# Side-chain changes in a minibinder against a bacterial AlpA family regulator

## The starting design

The starting design was a 75-residue minibinder with two helices laid against a bacterial AlpA family phage regulatory protein. All structures and outcomes described here were computed, and none was measured in an assay.

Target sequence: MGIPEFGFLRLNDVLKIIPVSKSTWYNGMRSGRFPKGIRLSKNIVVWRVEDIKNLVKQIEEEAGFYVEKEIG

Starting binder sequence: SIPEIDRELRRLARQVRRMVAAIVRFAPDNLGPAAAGASPAERRRAERTAAQMYHAEERTMRRYLRLKRRREALS

This is the structural model for those sequences.
Amino acid sequence: MGIPEFGFLRLNDVLKIIPVSKSTWYNGMRSGRFPKGIRLSKNIVVWRVEDIKNLVKQIEEEAGFYVEKEIG
Amino acid sequence: SIPEIDRELRRLARQVRRMVAAIVRFAPDNLGPAAAGASPAERRRAERTAAQMYHAEERTMRRYLRLKRRREALS
Repeated sequence: MGIPEFGFLRLNDVLKIIPVSKSTWYNGMRSGRFPKGIRLSKNIVVWRVEDIKNLVKQIEEEAGFYVEKEIG
Repeated sequence: SIPEIDRELRRLARQVRRMVAAIVRFAPDNLGPAAAGASPAERRRAERTAAQMYHAEERTMRRYLRLKRRREALS
């Protein structure tokens, strides 16, 4: 599953990329581990693709993964 | 033609990026005075506007993704 280059993601799409439960995601938002998103209306919350890409990079670095752009 | 598709993909990508930036700037939670002094009616109007902007961005992004899939099928 690829991460889009740009745009917004809704919660379901975020969870396909960061495979945690909804409760884990909400707890991470409260603790500051995950980005809180942008509330556009009562029923619409979105995340910038850029913010999710940054989160993925951070998780990979914390897990000790060797990132591809350091190789290349 | 492939060059025309690539040109349109670049145009749509720029459009979506501009729409994302505008939505972030207009988001109700980012409107300081609106958050502090907005009436319930003013807040509902701002939310409707933000939702409309998001739906337009969503439509444009779908056009981009459809065209991108078509492009990939050609390569």

The interface was mostly hydrophobic. Binder A13, V16 and R17 on helix 1, with M61 and Y64 on helix 2, surrounded the target's loop residue F6. Binder V20 lay on target G7 and F8, I23 on target F8 and L40, and V24 on target F8 and R48. Binder Y54 reached from target F8 to the strand residues L40, I44 and V46. At one end, binder P28 and A50 met target L40, and binder E47 met target S41. At the other, target E5 formed a hydrogen bond with binder Y64 and a salt bridge with binder K68.

Each step mutated the best design so far, initially the starting design, and was compared with it.

## The helix faces over F6 and F8

In step 1, A13I was predicted to be very harmful. The isoleucine touched target F6 as the alanine had, but binder R17 lost contact with that ring, while binder D29 gained a salt bridge to target R39. The larger, branched side chain may have shifted helix 1, although the contacts do not establish why the penalty was so large.

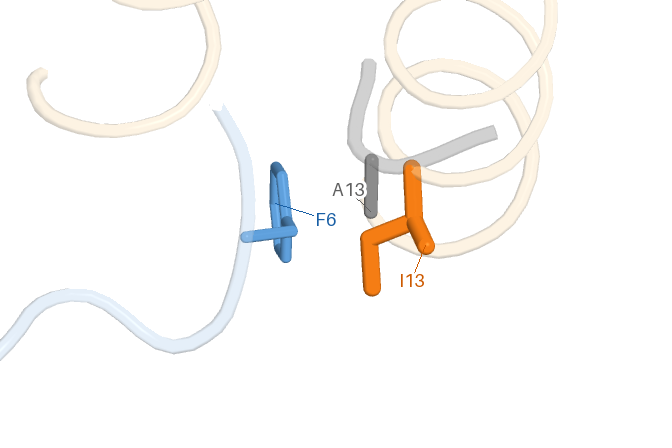
A13I beside target F6, with the old side chain in gray, the new one in orange and target residues in blue. These views use one predicted model apiece and draw its polar contacts as dashes; the text goes by what most predictions agree on, which may be fewer bonds.

The M61L variant of step 2 was predicted to bind far worse. M61 had rested against target F6, and with leucine the complex could not be modelled with confidence. Both residues are hydrophobic, so the difference may lie in shape: the flexible, unbranched methionine can settle around a ring in ways that leucine cannot.

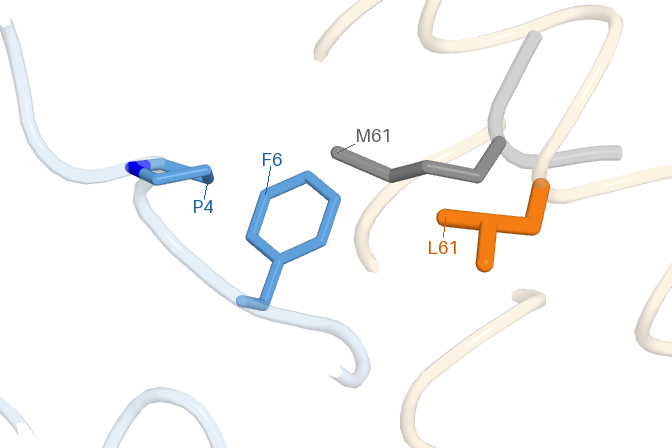
M61L near target P4 and F6, with the variant laid onto the earlier design's pose.

Step 3 combined R17Y+E47D+M61W, and predicted binding was much weaker. R17 and M61 had flanked target F6, and E47 had touched target S41, but the variant had no reliable placement. Two new aromatic rings could have crowded F6, though no single mutation can be blamed.

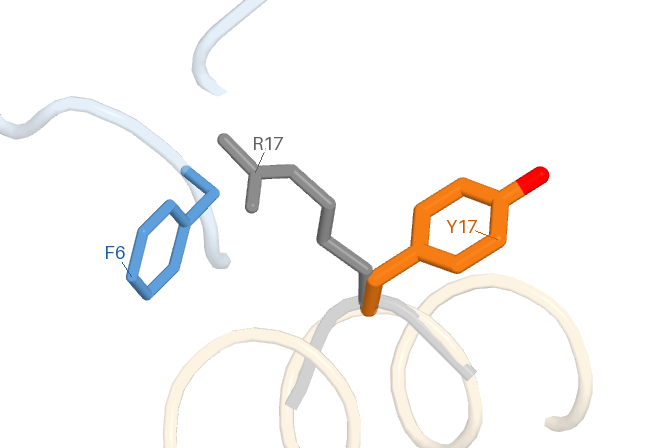
R17Y near target F6, with the variant laid onto the earlier design's pose.

With I23Y+Y54V+E57S in step 4, the design was expected to be a much weaker binder. I23 and Y54 had shared target F8 and L40, whereas E57 had only grazed target G7 and F8. No dependable binding mode emerged. Enlarging one of the main packing residues while shrinking the other plausibly spoiled the fit, but their effects were not separated.

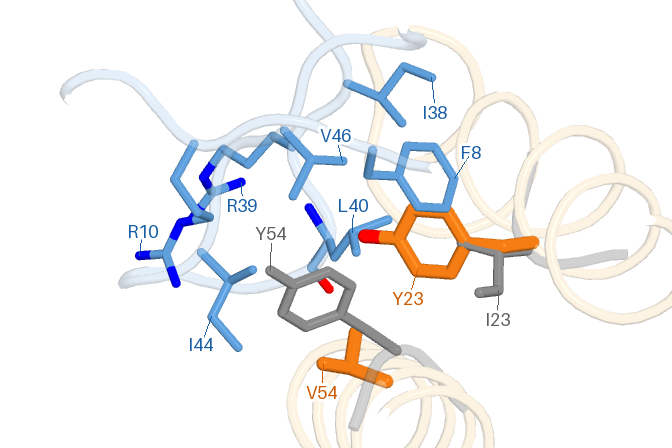
Y54V and I23Y near target F8, L40, I44 and V46, with the variant laid onto the earlier design's pose.

Step 5, A13L+A50S+Y64F, was also predicted to be very harmful, and the position of the binder became uncertain. The mutations added bulk beside target F6, put a polar group against target L40 and removed the hydroxyl that had bonded to target E5. Any of these could have contributed, and the starting design remained the best design so far.

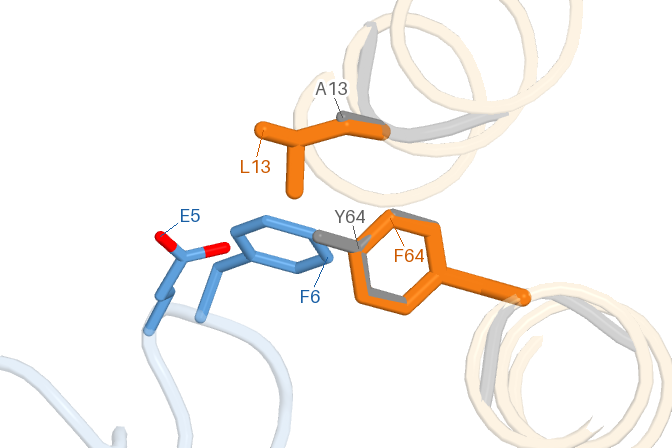
Y64F and A13L near target E5 and F6, with the variant laid onto the earlier design's pose.

## The G7–F8 segment and the periphery

In step 6, E57Y was predicted to be helpful. Where the glutamate had made only glancing contact, the tyrosine lay against target G7 and F8 and formed a hydrogen bond to the F8 backbone. Glycine leaves the neighbouring main chain accessible, which probably suited a flat ring tipped with a hydroxyl. This variant became the best design so far.

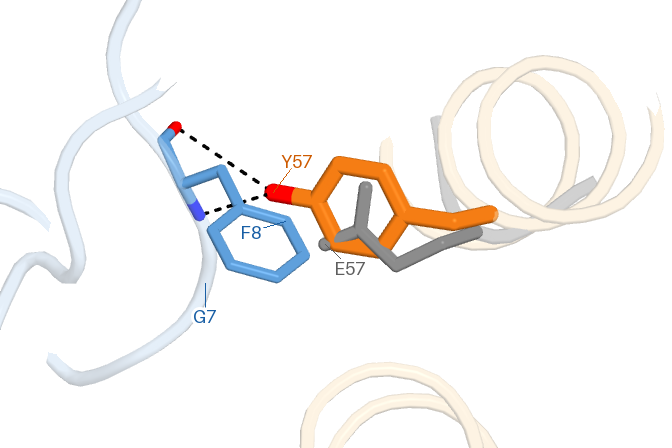
E57Y beside target G7 and F8.

L65E, in step 7, was predicted to be harmless. Neither the leucine nor the glutamate on helix 2 made lasting contact with the target, so the new charge apparently had little to act on. The mutation was not kept.

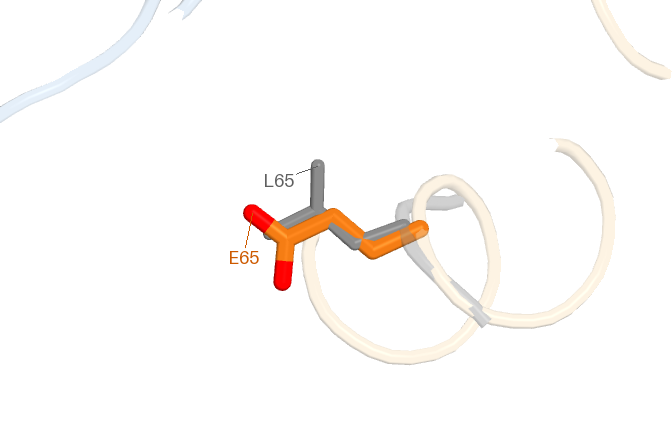
L65E, with no target residue close enough to be drawn.

Predicted binding was about the same with E47W in step 8. The glutamate had touched target S41, and the tryptophan spread across target R39, L40 and S41, while binder P28 lost its contact with L40. The ring may simply have exchanged one peripheral contact for another, and it was not carried forward.

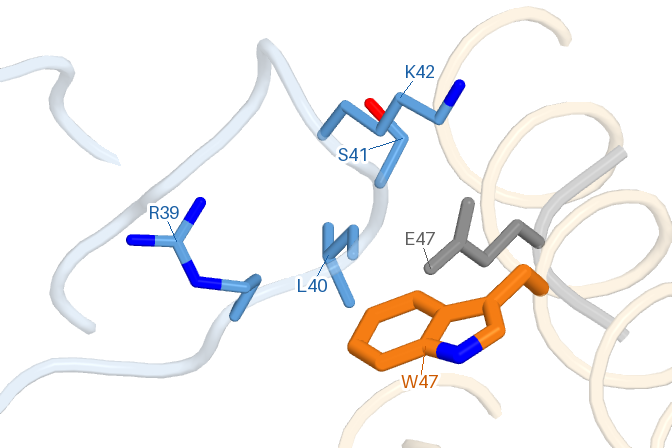
E47W beside target R39, L40, S41 and K42.

The V20R variant of step 9 was predicted to bind far worse. The arginine retained the valine's contacts with target G7 and F8, and added a hydrogen bond to the G7 backbone and a salt bridge to target E50. Binder Y64 lost its hydrogen bond to target E5. The new polar bonds probably could not repay the cost of fitting a long, charged side chain into a space suited to a compact hydrophobic one.

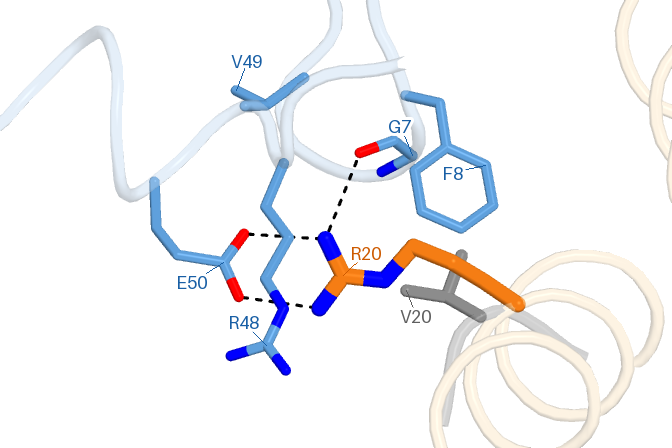
V20R among target G7, F8, R48, V49 and E50.

In step 10, E72D left predicted binding essentially unchanged. It shortened an acidic side chain near the end of helix 2, and neither form engaged the target consistently. E72 was retained.

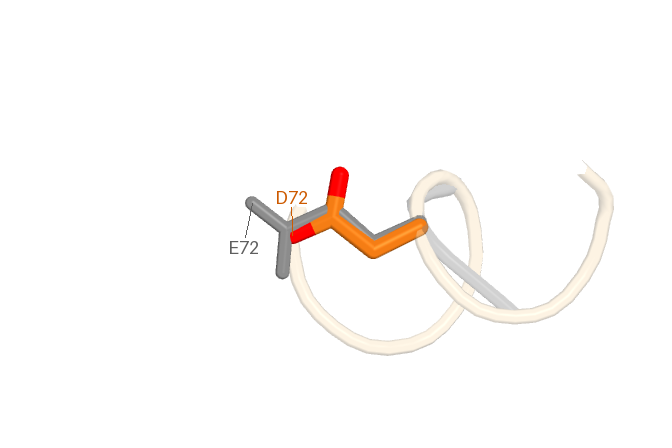
E72D, with no target residue close enough to be drawn.

V24T was predicted to be harmless in step 11. The valine had touched target F8 and R48, whereas the similarly sized but more polar threonine touched target I38. At target E5, a salt bridge from binder R17 appeared and the hydrogen bond from binder Y64 disappeared. These exchanges seemed to balance, and the best design so far still carried only E57Y.

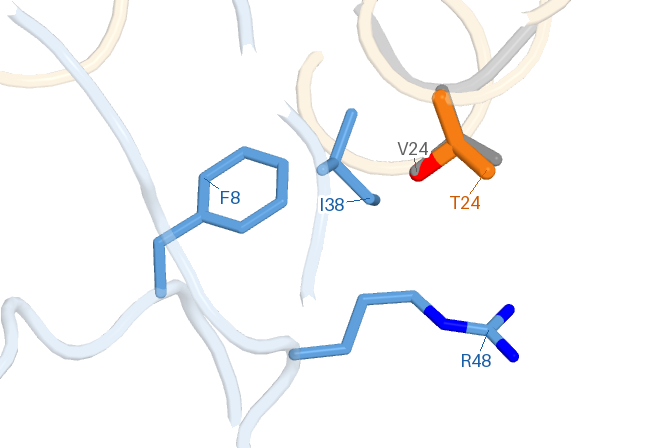
V24T near target F8, I38 and R48.

## The E5–F6 loop and the L40 edge

Step 12 introduced A13P+A27E+Y64H and was expected to give a much weaker binder. P13 and H64 still touched target F6, but the histidine did not keep the tyrosine's hydrogen bond to target E5. E27 pressed against target I38 and L40, which the alanine had only brushed, and binder L31 replaced P28 on L40. A proline within a helix and a carboxylate against hydrophobic side chains are both plausible liabilities, but neither was tested alone.

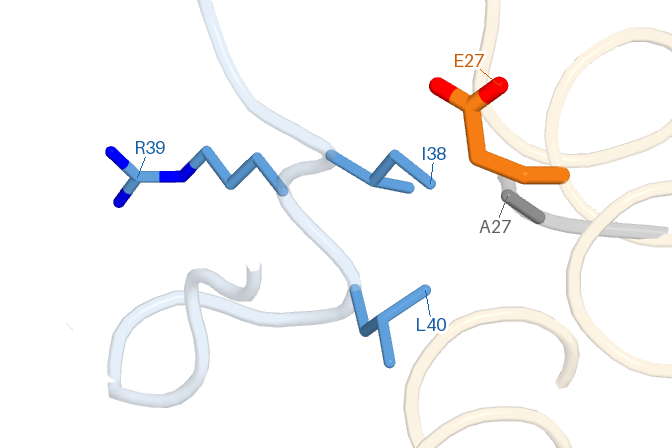
A27E beside target I38, R39 and L40.

In step 13, the A13Q variant was predicted to bind about as well as the best design so far. Glutamine maintained the alanine's contact with target F6, suggesting that this position had room for a longer, flexible side chain. It offered no advantage and was not kept.

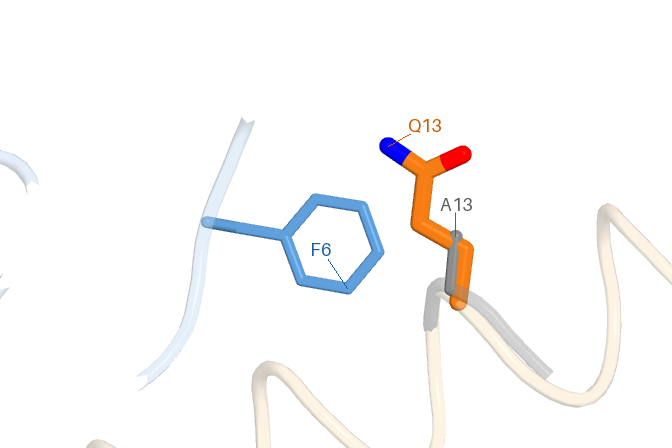
A13Q beside target F6.

I23M+D29Y+K68Y, in step 14, was predicted to be harmful. M23 kept the isoleucine's contacts with target F8 and L40, but neither tyrosine held on to the target, whereas D29 and K68 had lightly touched target R39 and E5, respectively. Binder V20 lost target G7, and binder P28 and A50 lost target L40. New contacts formed from binder A27 to target L40, from binder L31 to target R39, and, as a hydrogen bond, from binder E47 to the target K42 backbone. The rearrangement apparently gave a poorer fit, which could not be traced to one mutation.

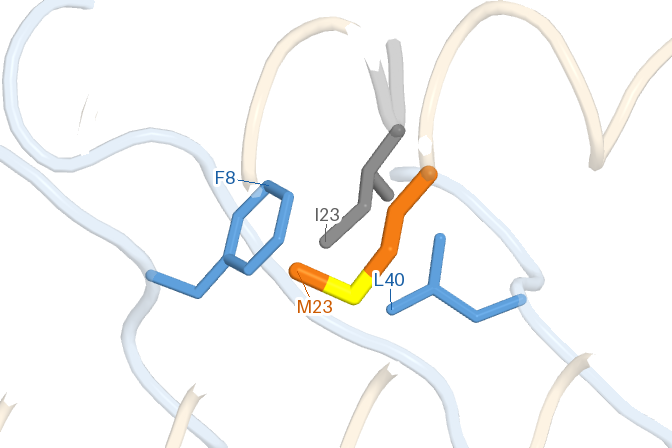
I23M beside target F8 and L40.

Predicted binding was weaker with Y64R in step 15. The arginine still touched target F6 and replaced the hydrogen bond to target E5 with a salt bridge. An ion pair near solvent often contributes little, and it may not have made up for losing an aromatic ring beside F6.

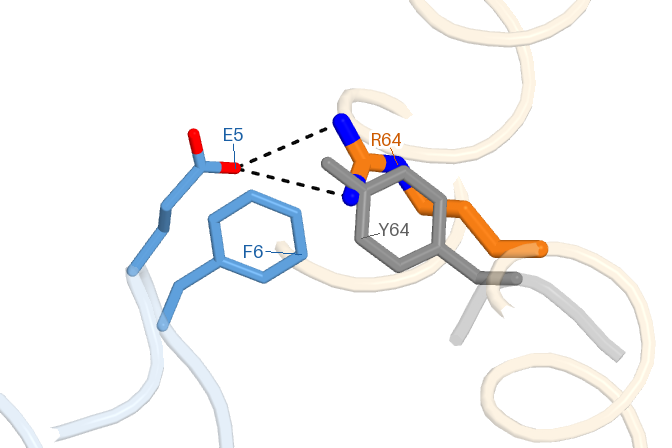
Y64R beside target E5 and F6.

The V24T+P28R+S39T variant of step 16 was predicted to bind better. T24 again exchanged target F8 and R48 for target I38, and binder Y64 again lost its hydrogen bond to target E5. R28 gave up the proline's contact with target L40, which binder L31 took over, while binder loop position 39 had no persistent target contact as either serine or threonine. Since V24T alone had been neutral, the gain seemed to require at least one of the other mutations, perhaps through a change in the binder's local conformation. The contacts did not settle this. All three mutations joined E57Y in the best design so far.

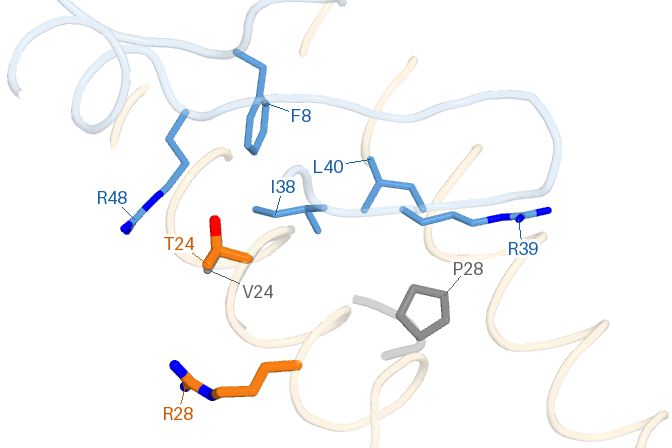
V24T and P28R near target F8, I38, R39, L40 and R48.

## The hydrophobic surface from F6 to V46

In step 17, A13L+I23V+Y57F was predicted to be very harmful. L13 still touched target F6, V23 still touched target F8 and L40, and F57 still covered target G7 and F8. The hydrogen bond from position 57 to the target F8 backbone was lost with the hydroxyl. That loss is consistent with the benefit of tyrosine in step 6, but extra bulk at 13 or looser packing at 23 could also have contributed.

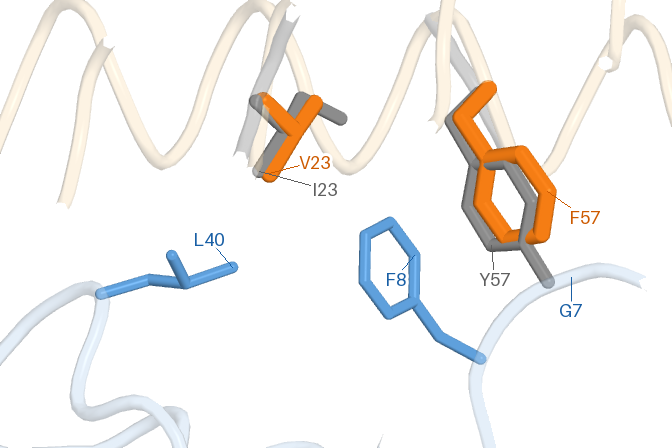
Y57F and I23V beside target G7, F8 and L40.

Y54I, in step 18, was expected to give a weaker binder. The isoleucine kept target F8 and L40 but no longer reached target I44 and V46, and the return of the hydrogen bond from binder Y64 to target E5 did not compensate. The tyrosine's length and broad ring were probably needed to span this patch.

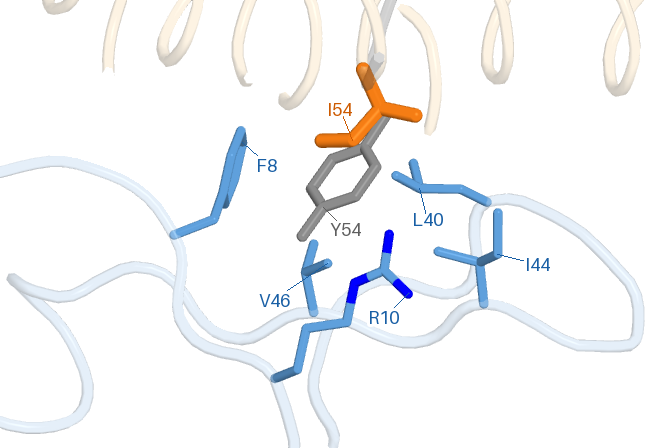
Y54I among target F8, R10, L40, I44 and V46.

Step 19 applied A13I to the best design so far, and this time it was predicted to be harmless. The isoleucine touched target F6 as the alanine had, and binder R17 kept the F6 contact it had lost in step 1. The effect of bulk here therefore appeared to depend on the rest of the binder. Without a gain, A13 was retained.

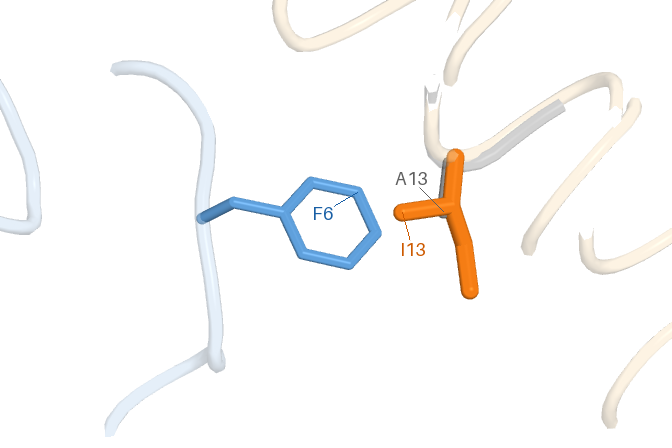
A13I beside target F6.

## The final design

The best design overall came from step 16 and carried V24T+P28R+S39T+E57Y. It was predicted to bind better than the starting design, and its interface was modelled with confidence.

Final binder sequence: SIPEIDRELRRLARQVRRMVAAITRFARDNLGPAAAGATPAERRRAERTAAQMYHAYERTMRRYLRLKRRREALS

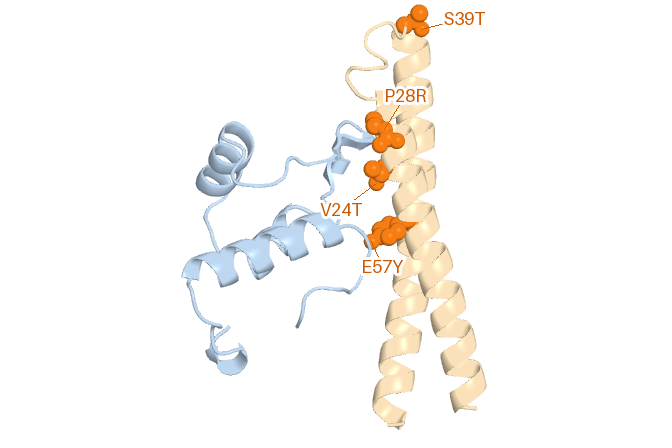
The whole final complex, with the target in pale blue, the binder in pale orange and the side chains that differ from the start as orange spheres.

## What this target wants from a binder

The predictions favored close, largely hydrophobic packing over target F6, G7, F8 and the strand patch formed by L40, I44 and V46. Binder tyrosines suited much of this surface: Y54 spanned F8 and the strands, while Y57 covered G7 and F8 and bonded to the backbone. Between the helices, position 20 favored a compact hydrophobic side chain over a charged one. I23 covered target F8 and L40, although its replacements were never tested alone.

Around target F6, the predictions favored methionine over leucine at binder position 61 and tyrosine over arginine at 64, with V16 and R17 completing the enclosure. Alanine was the dependable choice at 13, where larger residues gave no gain and were tolerated only in some settings. The hydrogen bond to target E5 appeared dispensable. Binder positions 24 and 47 were more permissive, as were the noncontacting positions 65 and 72, and R28 and T39 were favored only as part of a combination with T24.

The predictions argued against shortening binder Y54, branching at position 61, and replacing well-fitted packing residues with charged ones. Arginine at binder position 20 or 64 gained a salt bridge yet weakened predicted binding. What they favored most clearly was turning a marginal contact into one that both packed on the target and hydrogen-bonded to its backbone, while leaving the surrounding hydrophobic fit intact.